The binder covered a surface of ribosome-binding factor A where strands and loops lay between helical segments. Exposed hydrophobic side chains ran across the middle of this surface, with polar and charged groups among and around them.

The target sequence was: MAQGIDRPRRVGHLIQRQLAEILREELRDEIPGLVSITGVDMSRDLRHATTYVSLIGGNNDGKALIDVLKEHRHSLRSALSRSLNLRFTPEIHFRYDKTIEHGVRLSNLITEANAMRPNDDVDDGA

The starting design, a 64-residue minibinder, was: HPLSPEELIREALAHIRELAKRPGVSREELYFIAEDLKEFLKRQGASEEQIREFVREARALIAQ

The predicted pose of the binder on its target:
């Protein structure tokens, strides 16, 4: 009986949790900052996992992050296969989460502006 | 140059704030991400006081 999230969504959540741990352990020294997995979209046949990522505490070069993740794709898939005990480990496709990047950038700009306290009402009373 | 713990905390809270706006993200997922961020901040040298403040603010963002 189906009582909750369908199988692709359940597998996606499992991948999100396991892959986050694997990234933390295997890429700790290669990526300055924290790679945060913001979502995993599973294909209906469970053969493809599109993994959306963001970077915290590093430079905001999404292409560079994706290139590093692709470079380690086989190692990451191997580690995932060992941890999931699934019959087939899906192929992992990395995408940079541009939506969350834009929101975080705007929030940081607002915080910096507030901390500097605008002087637009300065009276030069000469 | 690496960000200070203060700067990292602001970025981490902004990250949670943006994720919390998404209609498909559950509180459980947000707490998982917040815990991951907390451990990262510890490794980057955040003080125990800074960590307690981060946790308090993150929980407030997730609860709303």

Every structure and every effect on binding described here came from computation, and none from experiment. The binder presented two helices and their connecting loop to the target. Mutations always refer to the binder, and each variant was built from, and compared with, the best design so far.

## Variant 1: L8F+L19K

Introducing L8F+L19K gave far looser predicted binding. In the first helix, L8 had rested against target G57, and L19 against target T38 and I100. The variant could not be placed reliably, so its contacts were unknown. Burying a lysine charge beside isoleucine may have been costly, as may the bulkier phenylalanine.

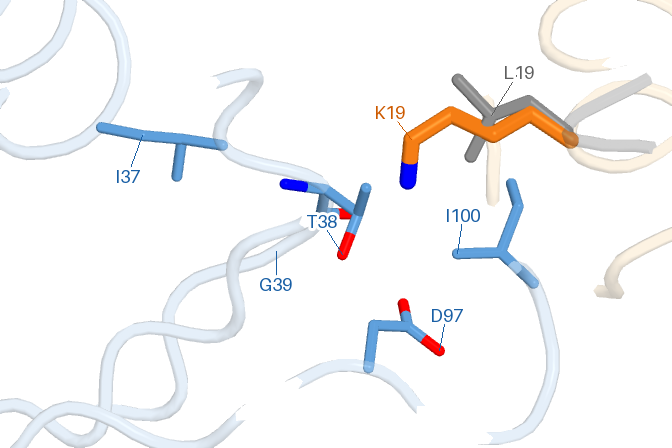
L19K, laid onto the earlier design's pose near target T38 and I100, with the old side chain gray, the new one orange and target residues blue. Only one of the repeated predictions is pictured each time, with dashes for its possible hydrogen bonds; the description keeps to bonds found in a majority of the models.

## Variant 2: A14L+L37W

When A14L+L37W was put into the binder, predicted affinity fell sharply. A14 had sat against target V104, and L37, in the second helix, against target L34 and I56. No dependable model of the complex emerged. Both replacements were larger, so crowding was a plausible cause.

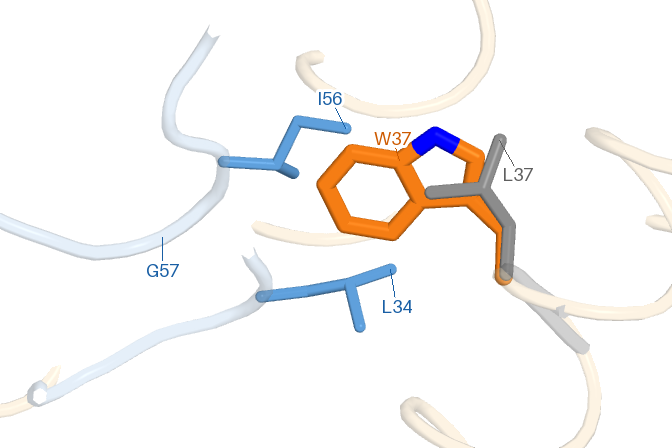
L37W, laid onto the earlier design's pose beside target L34 and I56.

## Variant 3: L8D+H15N

The L8D+H15N mutant was expected to bind much less avidly than the best design so far. H15 had hydrogen-bonded to target S36 while lying against I56 and I100. The variant's placement was uncertain, but asparagine would offer less surface than the ring, and aspartate would put a charge where leucine had met target G57.

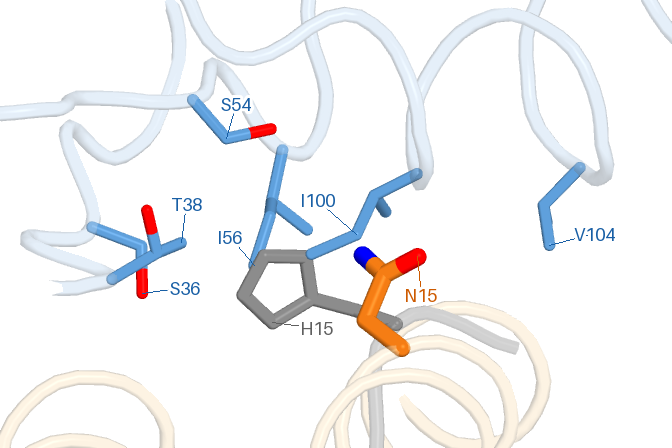
H15N among target S36, I56 and I100.

## Variant 4: E29Q

With E29Q, the model showed tighter binding. In the second helix, glutamate had hydrogen-bonded to target H13, whereas glutamine lay against H13 and bonded to target Q16. An amide both donates and accepts hydrogen bonds, which may have suited these neighbours. Although binder H15 lost touch with target I100, the mutation was carried forward.

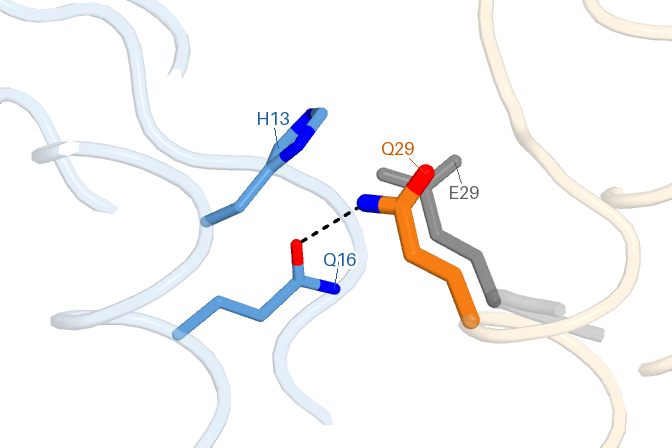
E29Q beside target H13 and Q16.

## Variant 5: L37I

When L37I was introduced, predicted affinity held about steady. Isoleucine met target L34 and I56 just as leucine had, suggesting that this patch accepted either shape. L37 was retained.

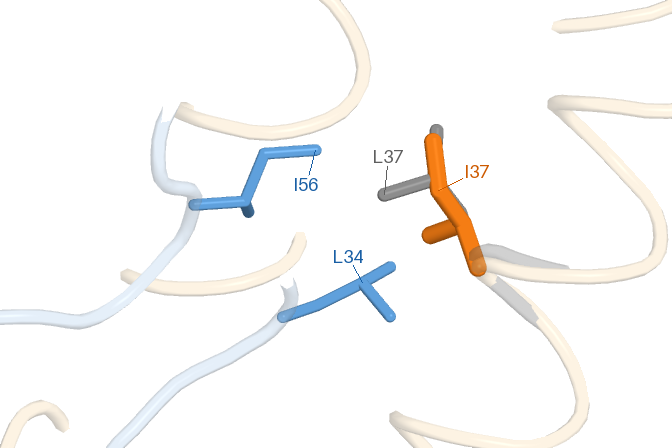
L37I against target L34 and I56.

## Variant 6: E11F+E18S+E28W

The E11F+E18S+E28W mutant was predicted to bind far more weakly. E11 had touched target I56 and bonded to the G57 backbone, E18 had lain along target I100, G103 and V104, and E28 had formed a salt bridge with target R17. With all three replaced and no trustworthy pose, the loss could not be assigned.

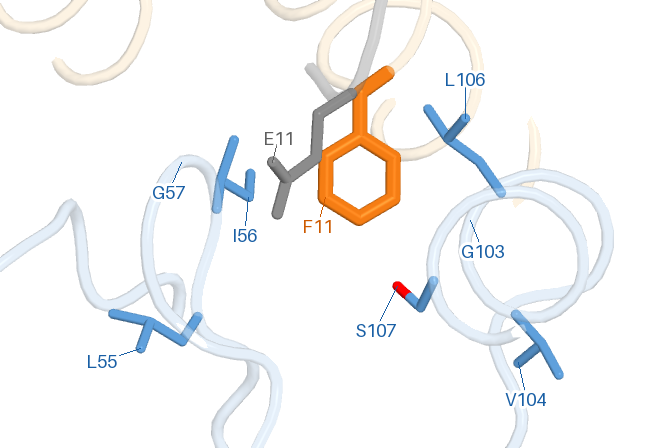
E11F near target I56, G57 and V104.

## Variant 7: L8V+R10E+A14L

Introducing L8V+R10E+A14L loosened modelled binding greatly. Valine lost leucine's contact with target G57, and glutamate lost arginine's faint one with target N108. L14 still met target V104, but binder E18 left target G103. The larger residue at 14 may have propped the helix away, though it was never tested alone.

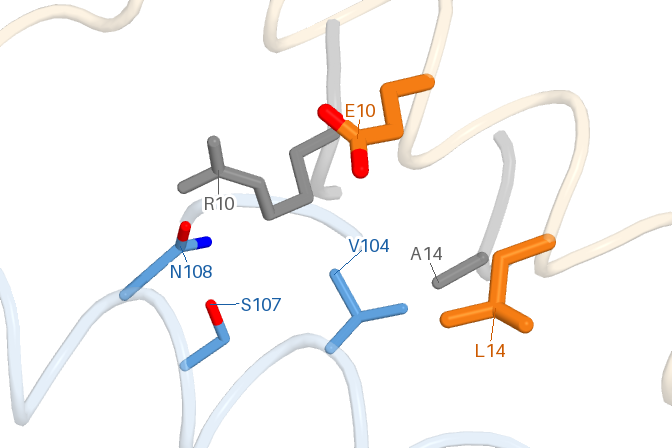
A14L and R10E near target V104, S107 and N108.

## Variant 8: L8I+E11K+F40L

When L8I+E11K+F40L was put in, computed affinity dropped steeply. I8 only grazed target G57. K11 gave up glutamate's contact with target I56 and its bond to the G57 backbone, merely brushing V104 and N108. In the second helix, L40 kept target L34 but lost G33. Any of these losses could have contributed.

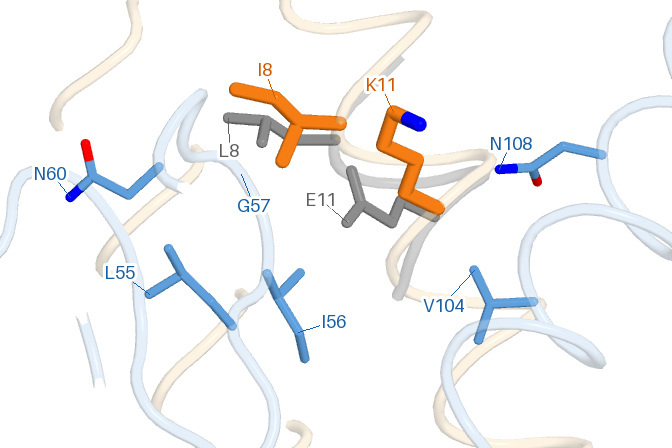
E11K and L8I near target I56, G57, V104 and N108.

## Variant 9: A12S+D36E+L37Y

The A12S+D36E+L37Y mutant was expected to bind more avidly, and all three mutations were carried forward. Y37 preserved the contacts with target L34 and I56, and also touched and hydrogen-bonded to S36. Binder H15 switched its bond from target S36 to S54 and gained I100 and V104.

Meanwhile, S12 just reached target I56, E36 lost aspartate's salt bridge with target R24, and binder L8 left target G57. Tyrosine, able to cover a hydrophobic patch and bond at its edge, seemed the likeliest contributor, but was not isolated.

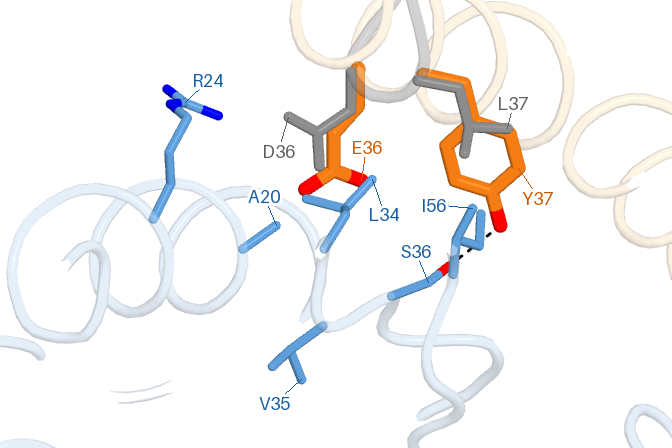
L37Y and D36E near target R24, L34, S36 and I56.

## Variant 10: E18K+F40W

With E18K+F40W, the prediction was looser binding. K18 kept target I100 but lost G103, and the backbone of binder G24 no longer bonded to target R9. W40 touched target G33, L34 and I56, as phenylalanine had, so the larger ring found no new partner. Either the charge reversal or the added bulk could have been responsible.

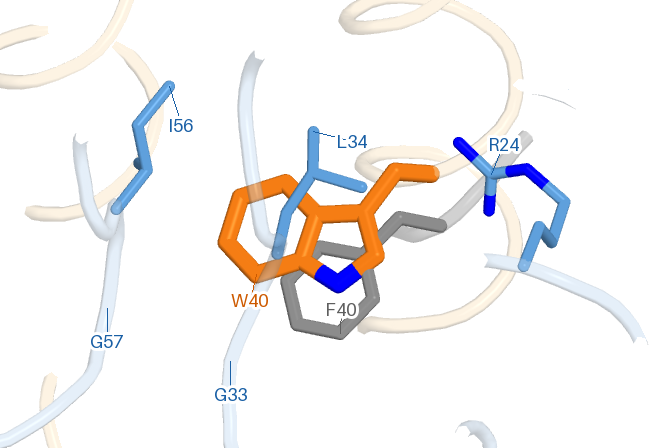
F40W against target G33, L34 and I56.

## Variant 11: R17L

When R17L was put into the first helix, predicted affinity was essentially unchanged. Both side chains only skimmed target S107, consistent with a peripheral position. The binder kept R17.

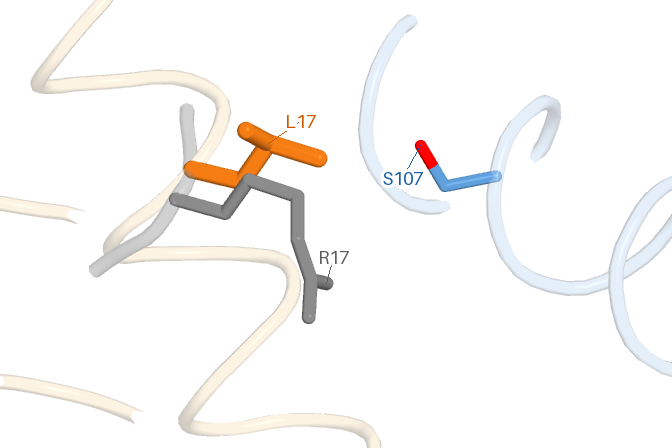
R17L beside target S107.

## Variant 12: E11A+G24Q+Y37F

The E11A+G24Q+Y37F mutant was predicted to bind much less avidly. F37 kept tyrosine's neighbours but lacked the hydroxyl to bond with target S36, and binder H15 returned to S36, leaving S54 and V104. A11 scarcely reached target I56, Q24 lost the loop's backbone bond to target R9, and binder Q29 lost a bond to target H13. The result was consistent with a useful hydroxyl at 37, without proving it.

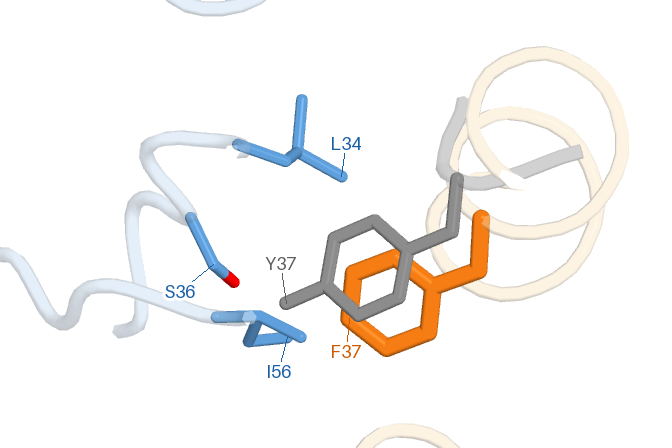
Y37F beside target L34, S36 and I56.

## Variant 13: E18V+E28D

Introducing E18V+E28D tightened predicted binding, and both mutations were carried forward. Valine covered target I100 and G103 as glutamate had, perhaps more favorably because it brought no charge to a nonpolar surface. At 28, the salt bridge with target R17 gave way to a backbone hydrogen bond with the same residue. The two effects were not separated.

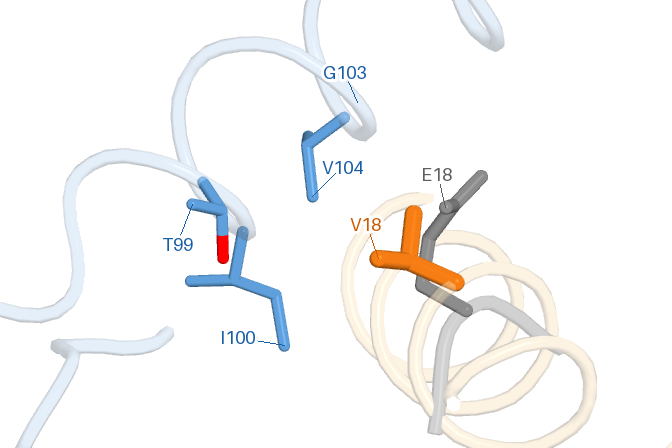
E18V against target I100 and G103.

## Variant 14: R17Y+L19D+R22S

When R17Y+L19D+R22S was put in, predicted affinity fell a long way. Binder R17 had by now bonded to target S107, L19 had covered target T38 and I100, and R22, in the loop, had engaged target D97 and T99. The complex could not be modelled with confidence. Removing arginine while adding aspartate near the acidic D97 may have been particularly unfavorable.

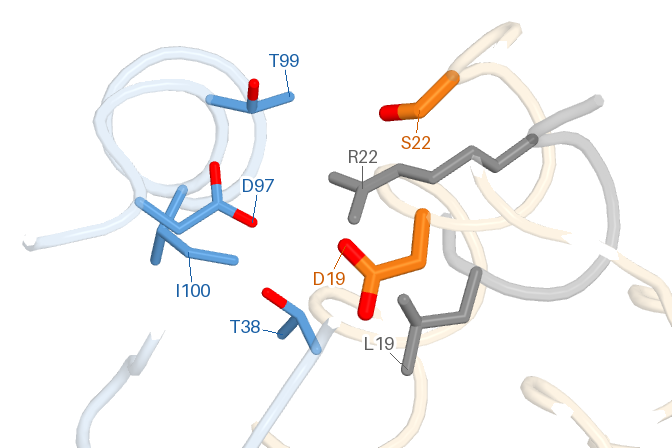
L19D and R22S near target T38, D97, T99 and I100.

## Variant 15: D28E+F40L

The D28E+F40L mutant was expected to bind far less avidly. E28 restored the salt bridge with target R17, but L40 lost target G33 and I56, keeping only L34. Binder E36 also left target L34, and binder R43 approached the like-charged target R28, although binder L3 gained target G57. Since earlier best designs had carried E28, the loss of the ring was the more likely cause.

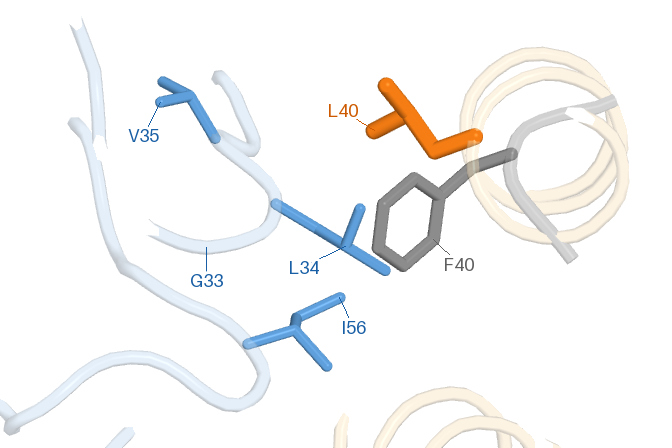
F40L near target G33, L34 and I56.

## Variant 16: F32Y

With F32Y, the model showed looser binding. In the second helix, phenylalanine had lain against target R17 and A20, whereas tyrosine kept only R17. The hydroxyl made no hydrogen bond to the target and may have displaced the ring from the alanine.

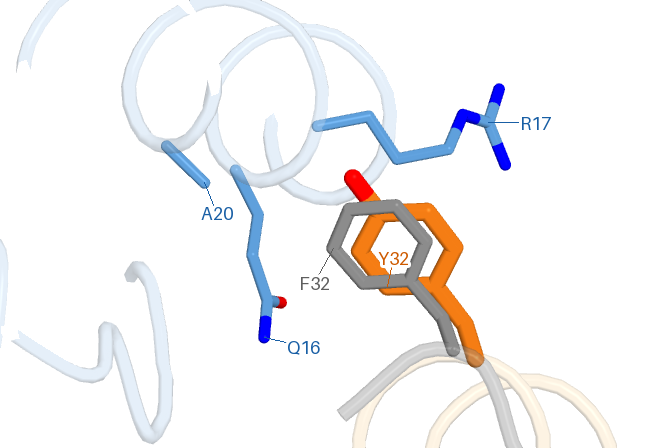
F32Y beside target R17 and A20.

## Variant 17: R22V

When R22V was introduced, predicted affinity fell sharply. Arginine had formed a salt bridge with target D97 and a hydrogen bond with T99, while valine made no lasting contact. This single mutation suggested that the loop needed arginine's reach and charge.

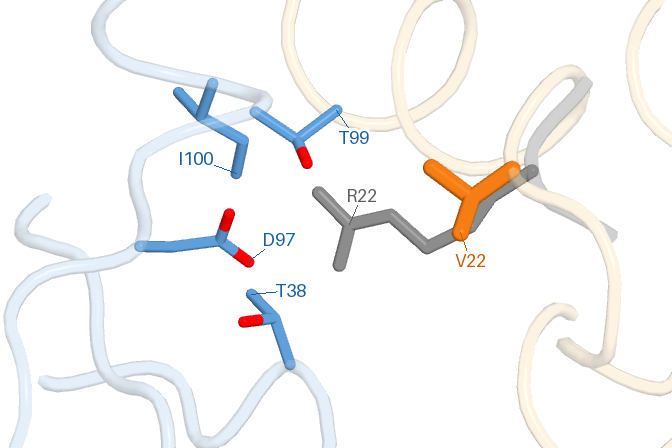
R22V near target D97 and T99.

## The resulting design

The best design overall was variant 13, carrying A12S+E18V+E28D+E29Q+D36E+L37Y. It had a confidently modelled interface and was predicted to bind far better than the start.

Its sequence was: HPLSPEELIRESLAHIRVLAKRPGVSRDQLYFIAEEYKEFLKRQGASEEQIREFVREARALIAQ

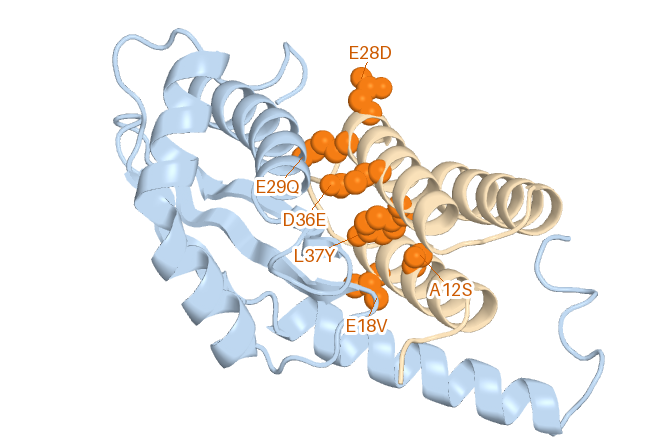
The whole final complex, with the target pale blue, the binder pale orange and side chains that differ from the start shown as orange spheres.

## What the target favored

The predictions favored a hydrophobic centre with well-matched polar groups around it. Single mutations gave the clearest evidence, supporting arginine at binder position 22 for target D97 and T99, glutamine at 29 for target H13 and Q16, and phenylalanine at 32 for target R17 and A20.

Combined mutations pointed, less directly, to tyrosine at 37 and phenylalanine at 40 over target L34 and I56, with the tyrosine bonding to S36. Along the first helix, the favored design placed E11 against target I56, a small A14 against V104, H15 within bonding distance of S54, and nonpolar V18 and L19 over I100.

The predictions argued against removing R22 or adding a hydroxyl at 32 and, more tentatively, against a charge at 19, a larger residue at 14 or leucine at 40. Salt bridges were not uniformly needed, since those with target R17 and R24 were given up in variants predicted to bind better.